An aspartate in a loop just past the end of a β-strand is the landmark of this site on LptH, a lipopolysaccharide export system protein from Pseudomonas aeruginosa.

Target sequence: LPSDREQPIRVQADSAELDDKQGVAVYRGDVVVTQGSTKLTGNTVTLKQDKNGDIEVVTSVGKPAYYEQKPAPDKDVTKAYGLTIQYFVTQNRVVLIDQAKVIQEGNTFEGEKIVYDTQRQIVNAGRATGSQVTSPRPRIDMVIQPKKKAQ

Starting minibinder, 69 residues: GIWVILSDGERVRIVDILPEISRLIITPHPDDPRRALGRIELRDGRTADFELPRAFAEDVVDAKRQARN

A model of the two together, with the target as the first chain:
Amino acid sequence: LPSDREQPIRVQADSAELDDKQGVAVYRGDVVVTQGSTKLTGNTVTLKQDKNGDIEVVTSVGKPAYYEQKPAPDKDVTKAYGLTIQYFVTQNRVVLIDQAKVIQEGNTFEGEKIVYDTQRQIVNAGRATGSQVTSPRPRIDMVIQPKKKAQ
Amino acid sequence: GIWVILSDGERVRIVDILPEISRLIITPHPDDPRRALGRIELRDGRTADFELPRAFAEDVVDAKRQARN
């Protein structure tokens, strides 16, 4: 949801280590991070801040790591899985690595690496090792179900 | 607030030294799930080890994260 970034960030974990010089916080032990409708889980979650103190990237590692977000009031929650999930917050981009799966509006996407654009709601599922994520790239057949309702 | 004793013997509140903390570590207490162990390292090299209730540990972590700017 657009309002998600206005919501408080909450982190639940068994342990935390914050390093001020690196701008890095590492949380371990059944980690749950929430902000509004956005939820990210894993065994270890690392938050990296930019120079201004804003969160730049959130990396979750788990068996599997999990991400969800409600993209609009009239849309279902988008669910994403992978052994590693990197959420590049300022770039509106989620990268799912290894055993990647996205469930979006009744569509299921699977692959070794999936890139999800959270603003445009575009799923890129690369087949080849070393696929780069700069734009939608249909290396496999992807079917995105048409929306039946306006947002 | 939570008080700690630094390695030089000075007793301080964690909230008063947040900008001086270069590293903060919170881990589960090995014997009591309602408690946590904490470690602070200051930019000037002083340190503290302490215990606190787990509920307060989350507040300390949140306060340090917010004070990084």
């Amino acid at each position: 949801l657009p309002s998600d970034r206005e919501q408080p960030i909450r982190v639940q974990a068994d342990s935390a280590e914050l390093d001020d010089k690196q701008g890095v916080a590492v949380y371990r032990g059944d980690v749950v991070v929430t902000q509004g409708s956005t939820k990210l889980t894993g065994n270890t979650v690392t938050l990296k801040q930019d120079k201004n103190g804003d969160i730049e990237v959130v990396t979750s590692v788990g068996k599997p790591a999990y991400y969800e977000q409600k993209p609009a009031p009239d849309k279902d929650v988008t669910k994403a899985y992978g052994l590693t999930i990197q959420y590049f917050v300022t770039q509106n981009r989620v990268v799912l690595i290894d055993q990647a799966k996205v469930i979006q509006e009744g569509n299921t996407f699977e692959g070794e690496k999936i890139v999800y654009d959270t603003q445009r709601q575009i799923v890129n599922a690369g087949r080849a090792t070393g696929s780069q994520v700069t734009s939608p790239r249909p290396r496999i057949d992807m079917v995105i179900q048409p929306k039946k309702k306006a947002q | 607030g939570i008080w700690v004793i630094l390695s030089d013997g000075e007793r301080v509140r964690i909230v008063d030294i947040l900008p001086e903390i270069s590293r903060l570590i919170i881990t589960p207490h090995p014997d009591d799930p309602r408690r946590a162990l904490g470690r602070i390292e200051l930019r000037d090299g002083r340190t503290a080890d302490f215990e606190l209730p787990r509920a307060f540990a989350e507040d300390v972590v949140d306060a340090k994260r917010q004070a990084r700017n």

The binder's third strand pairs with the target from Ala16 to that aspartate, Asp20, and its second helix lies alongside. Every structure and outcome here is computed, not measured. Each trial alters the running best, initially the starting design, and all substitutions are in the binder.

Problem 1. Binder loop residue Ile21 only grazes target Asp20. What does Ile21→His do?

Solution. Predicted affinity falls sharply, and the starting design stays. No reliable complex emerges. So faint a contact cannot explain this; the isoleucine may instead support the binder's own loop.

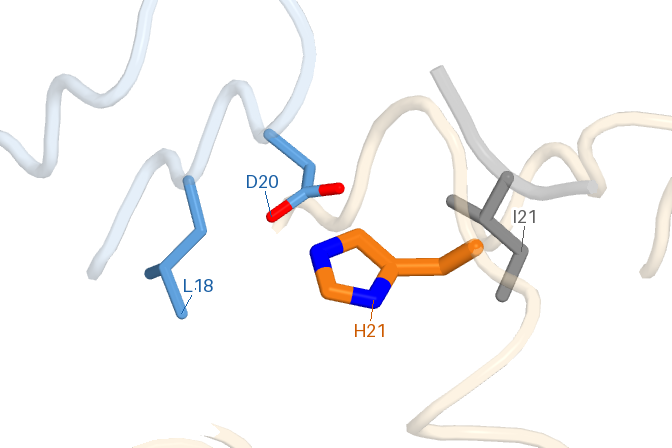
Ile21→His near target Leu18 and Asp20, with the old side chain gray, the new one orange and target residues blue. In every panel, a dashed line is a polar contact in that particular model; some don't hold up in repeat predictions, and the text doesn't count them.

Problem 2. On the binder's strand, Arg23 forms a salt bridge with target Glu17; on its helix, Lys64 bridges to target Asp20 and touches Leu18. What follows from Arg23→His with Lys64→Asn?

Solution. The variant is predicted to bind far worse and is dropped. Its placement becomes uncertain. Losing positive charge opposite acidic residues is a plausible cause, though neither substitution is tested alone.

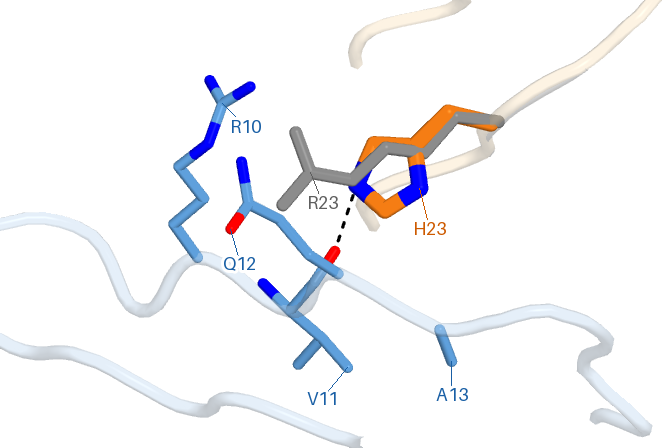
Arg23→His, with the old binder overlaid on the new pose, near target Arg10, Val11, Gln12 and Ala13.

Problem 3. Binder Leu24 pairs backbone to backbone with target Leu18. How does Leu24→Glu fare?

Solution. Predicted affinity is far lower, so leucine stays. No dependable binding arrangement remains. Glutamate has the same backbone groups, so its charge probably suits this position poorly.

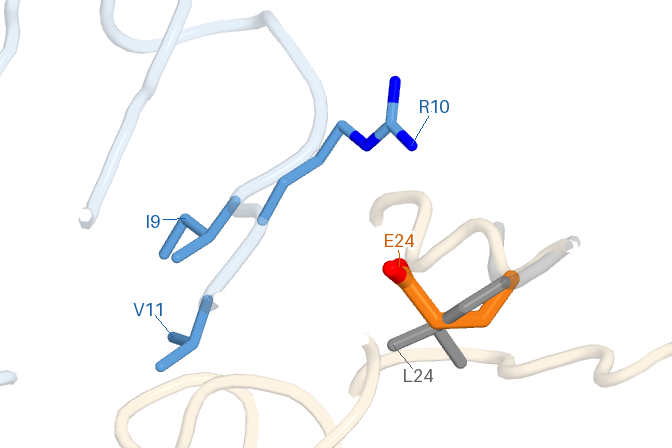
Leu24→Glu, with the old binder overlaid on the new pose, near target Ile9, Arg10 and Val11.

Problem 4. From a binder loop, Arg43 makes a salt bridge with target Asp20. What does Arg43→Tyr bring?

Solution. Predicted affinity rises greatly, making this the running best. Tyrosine hydrogen-bonds to target Asp20 and rests against it and Lys21, while binder Arg68 and Asn69 gain hydrogen bonds to the same loop. The ring probably covers this loop well without placing a positive charge beside Lys21.

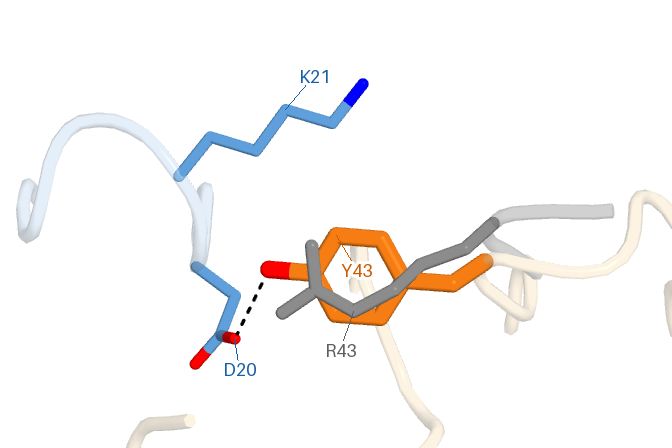
Arg43→Tyr beside target Asp20 and Lys21.

Problem 5. On the binder's strand, Ser22 pairs with target Asp20 through the backbone and Ile25 touches target Glu17; on its helix, Glu58 meets target Gln12. What of Ser22→Arg, Ile25→His and Glu58→Leu together?

Solution. Predicted affinity is slightly higher, and all three are carried forward. Arg22 keeps the pairing, bridges to target Asp19 and touches Lys21. His25 still meets Glu17, and Leu58 covers target Gln12 and Ala13. Binder Arg23 switches its salt bridge from Glu17 to Asp19. Charge pairing or nonpolar packing could be responsible.

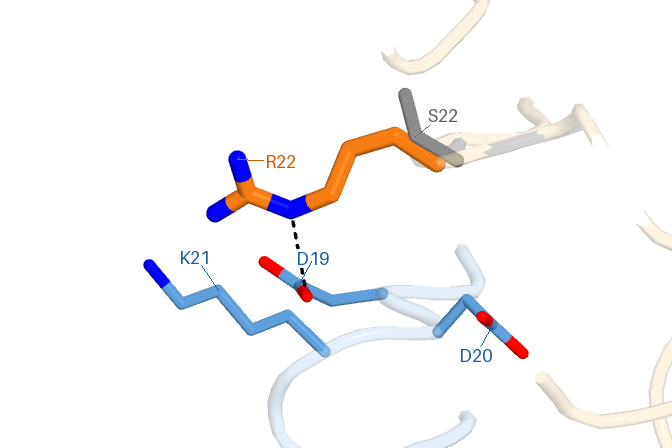
Ser22→Arg with target Asp19, Asp20 and Lys21.

Problem 6. Binder His25 touches target Glu17, Leu58 covers target Gln12 and Ala13, and helix residue Arg65 meets target Leu47 and Gln49. How do His25→Ile, Leu58→Gln and Arg65→Leu fare?

Solution. Predicted affinity falls steeply, and none is kept. Ile25 still touches Glu17, Gln58 hydrogen-bonds to the backbone of target Val11, and Leu65 lies against target Leu18. Binder Tyr43 loses its hydrogen bonds to the target loop, suggesting that the combination unsettles the wider interface.

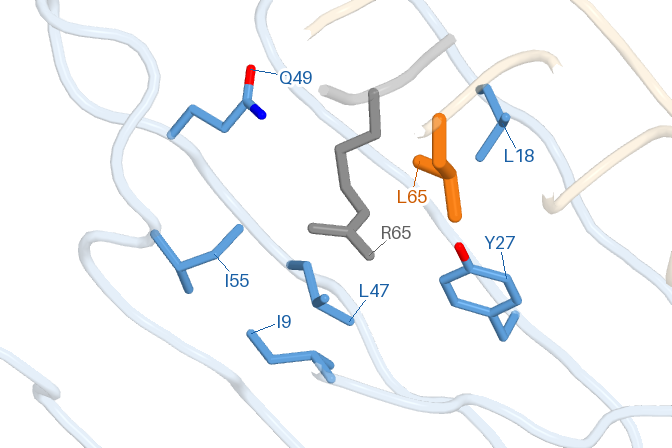
Arg65→Leu among target Leu18, Tyr27, Leu47 and Gln49.

Problem 7. Binder Arg22 bridges to target Asp19, and binder Tyr43 hydrogen-bonds to target Asp20 and Lys21. What results from Arg22→Tyr with Tyr43→His?

Solution. This pair is predicted to bind much worse and is discarded. Tyr22 keeps the backbone pairing but cannot form the salt bridge, and the shorter His43 scarcely reaches Asp20. Either loss could matter.

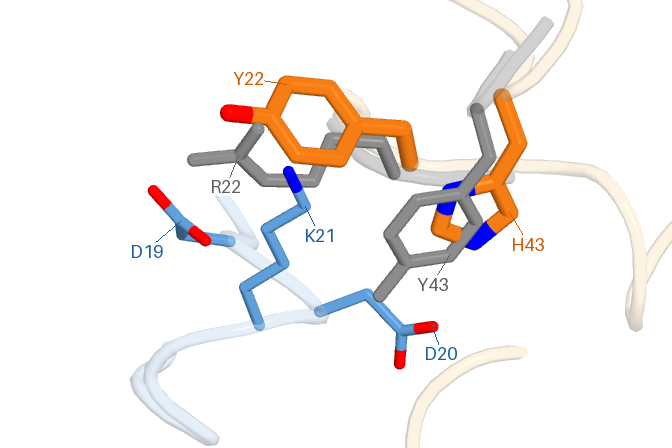
Arg22→Tyr and Tyr43→His with target Asp19, Asp20 and Lys21.

Problem 8. Binder Ile26 pairs with the backbone of target Ala16. What does Ile26→Val do?

Solution. Predicted affinity is about the same, and the running best stands. Valine keeps the pairing and settles against Ala16. Both side chains are β-branched and suit a strand, which may make them interchangeable.

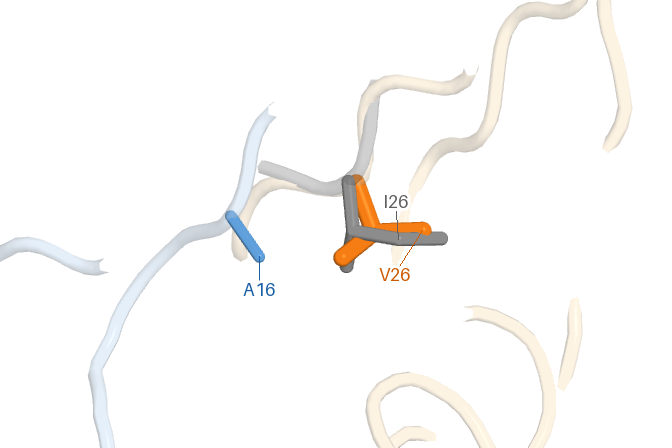
Ile26→Val beside target Ala16.

Problem 9. Binder Leu24 pairs with target Leu18, while binder Tyr43 and the backbone of terminal Asn69 hydrogen-bond to target Asp20. What follows from Leu24→Phe, Tyr43→Lys and Asn69→Lys?

Solution. Predicted affinity is much lower, so all are dropped. The binder cannot be placed reliably. Losing the tyrosine or crowding position 24 might be the cause, but the effects cannot be separated.

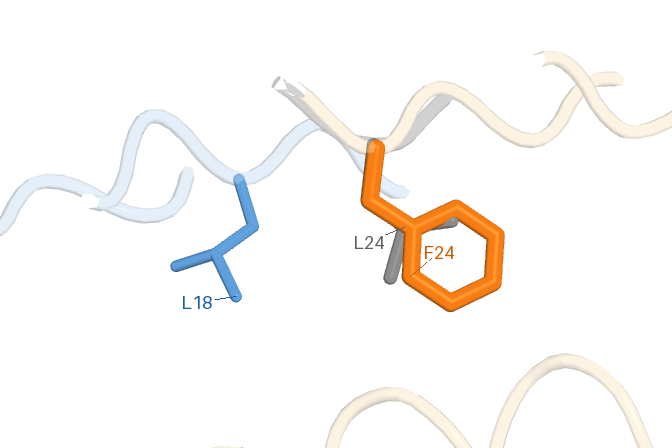
Leu24→Phe beside target Leu18.

Problem 10. Asp62, on the binder's helix, brushes target Ile9 and Tyr27. How does Asp62→Glu compare?

Solution. Predicted affinity hardly moves, and aspartate stays. Glutamate only skims Ile9, so the same charge on a longer side chain probably matters little at this margin.

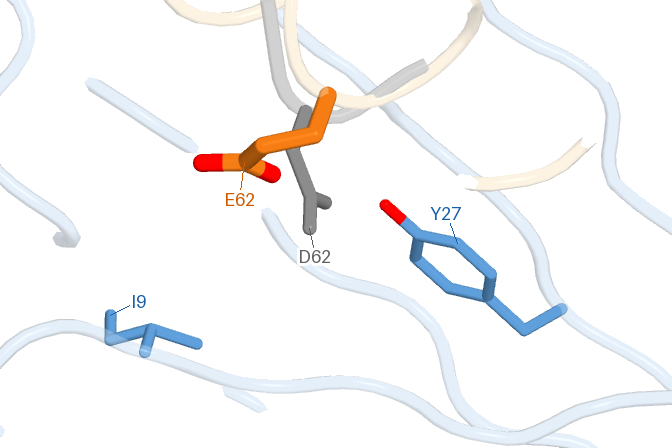
Asp62→Glu near target Ile9 and Tyr27.

Problem 11. Binder His25 lies against target Glu17, and binder Arg65 against target Leu47 and Gln49. What do His25→Tyr and Arg65→Gln do?

Solution. Predicted affinity falls, and neither is kept. Tyr25 still meets Glu17, while Gln65 touches target Leu18 and hydrogen-bonds to Tyr27. Binder Leu58 leaves target Gln12 and Ala13, so a less favorable seating of the helix is a possible reason.

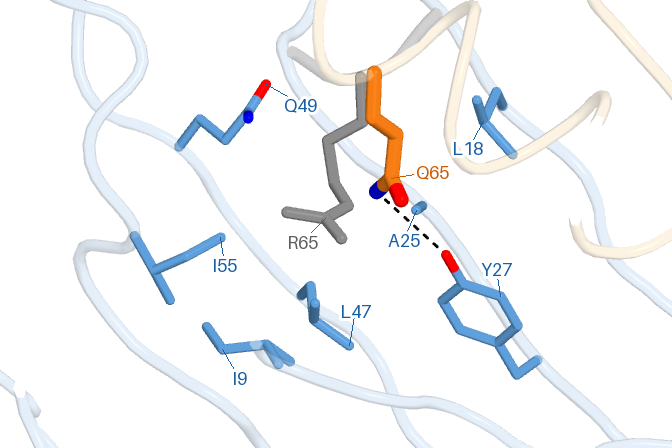
Arg65→Gln among target Leu18, Tyr27, Leu47 and Gln49.

Problem 12. Ile5, in the binder's first strand, has no lasting target contact, and binder Ile26 pairs with target Ala16. What comes of Ile5→Thr with Ile26→Val?

Solution. The variant is predicted to bind slightly better and becomes the running best. Val26 rests on Ala16, while binder Thr27 and Leu58 reach target Ser15 and Tyr27, respectively. Valine alone gives these contacts without a gain in trial 8, so Thr5 may contribute, though no target contact explains how.

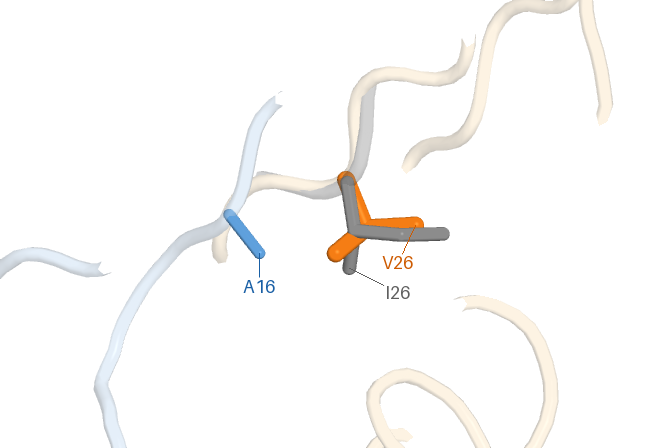
Ile26→Val next to target Ala16.

Problem 13. Binder His25 touches target Glu17, and binder Leu58 covers target Gln12, Ala13 and Tyr27. What of His25→Tyr with Leu58→Phe?

Solution. Predicted affinity stays roughly level, leaving the running best in place. Tyr25 meets Glu17, and Phe58 spreads over target Ala13, Ser15, Ala16 and Tyr27. Binder Val26 and Thr27 lose their packing there, so gains and losses may cancel.

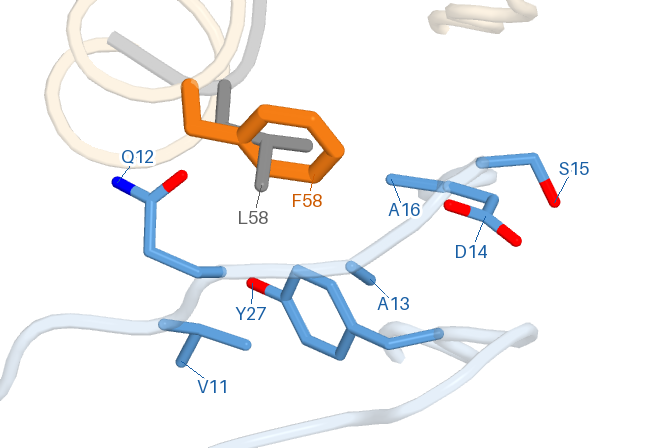
Leu58→Phe with the target stretch from Val11 to Ala16, and Tyr27.

Problem 14. Arg54, on the binder's helix, forms a salt bridge with target Asp14. What does Arg54→Asn do?

Solution. Predicted affinity falls a long way, so arginine stays. Asparagine hardly reaches target Ala13 and Asp14, and binder residues 26 to 28 lose their packing. The long, positive side chain probably anchors this end of the interface.

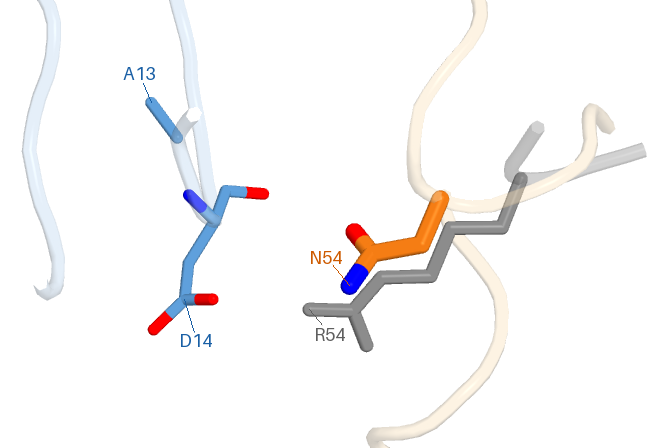
Arg54→Asn near target Ala13 and Asp14.

Problem 15. Binder Leu24 pairs with target Leu18, and binder Leu58 sits on target Gln12, Ala13 and Tyr27. How do Leu24→Phe and Leu58→Lys fare?

Solution. The result is predicted to bind far worse and is set aside. Phe24 keeps the backbone pairing, Lys58 lies near target Arg10, and binder Arg54 loses its salt bridge. Repulsion between lysine and Arg10 is plausible, although phenylalanine's bulk may also contribute.

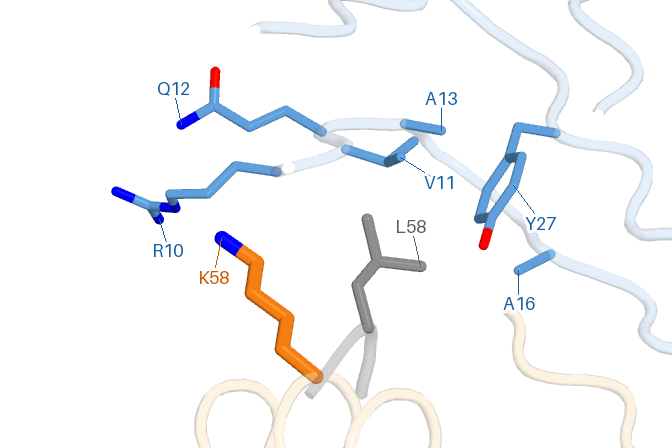
Leu58→Lys near target Arg10, Gln12, Ala13 and Tyr27.

Problem 16. The backbone of binder Leu24 hydrogen-bonds to that of target Leu18. What follows from Leu24→Met?

Solution. Predicted affinity is essentially unchanged, and leucine remains. Methionine preserves the pairing and, being flexible and nonpolar, probably fills the same space.

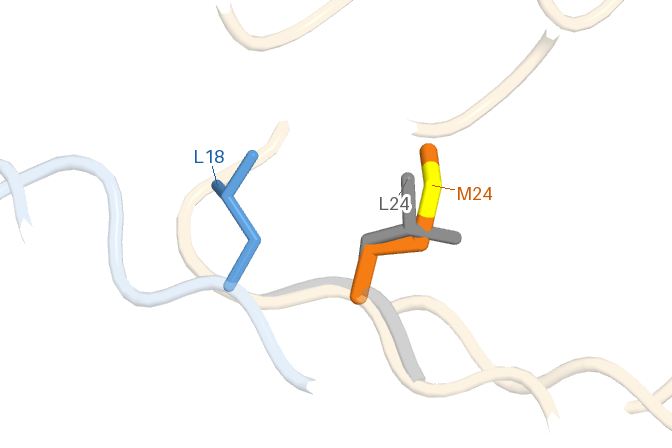
Leu24→Met beside target Leu18.

Problem 17. Binder His25 rests against target Glu17. How does His25→Asn compare?

Solution. There is little change in predicted affinity, and histidine stays. Asparagine touches Glu17, as isoleucine, histidine and tyrosine do, suggesting a permissive position.

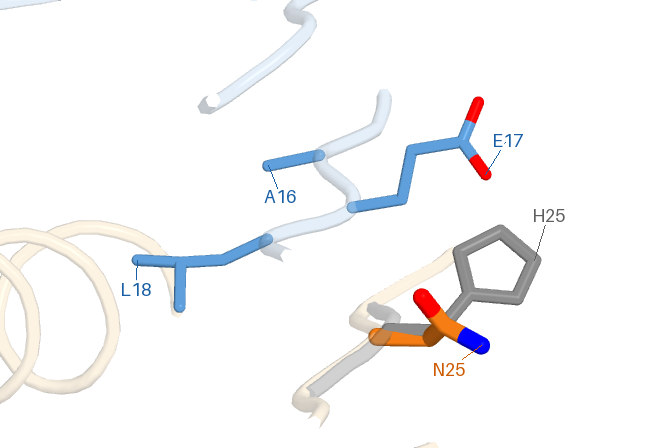
His25→Asn with target Ala16, Glu17 and Leu18.

The best design overall comes from trial 12 and carries Ile5→Thr, Ser22→Arg, Ile25→His, Ile26→Val, Arg43→Tyr and Glu58→Leu. It is predicted to bind far better than the start, with a confidently modelled interface.

Final sequence: GIWVTLSDGERVRIVDILPEIRRLHVTPHPDDPRRALGRIELYDGRTADFELPRAFALDVVDAKRQARN

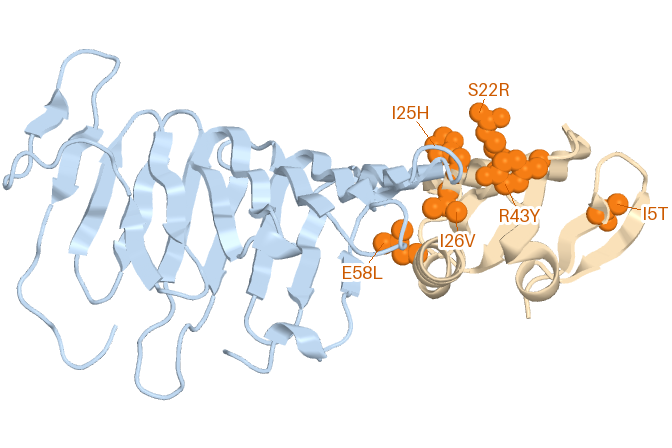
The final complex, with the target pale blue, the binder pale orange and side chains that differ from the start as orange spheres.

The predictions favor a binder strand whose positions 22, 24 and 26 pair with the backbone of target Asp20, Leu18 and Ala16. Leucine or methionine suits position 24, valine or isoleucine suits 26, and 25 tolerates variety. The clearest side-chain preferences at the ends of this pairing are tyrosine at binder position 43, against target Asp20, and arginine at 54, opposite target Asp14.

With less certainty, since the evidence comes from combined substitutions, the predictions also favor positive side chains at binder positions 22, 23 and 64 facing target Asp19 and Asp20, a nonpolar one at 58 near target Ala13 and Tyr27, and arginine at 65 beside target Gln49. They argue against histidine at binder position 21, glutamate at 24 and asparagine at 54, and more tentatively against phenylalanine at 24 and lysine or glutamine at 58.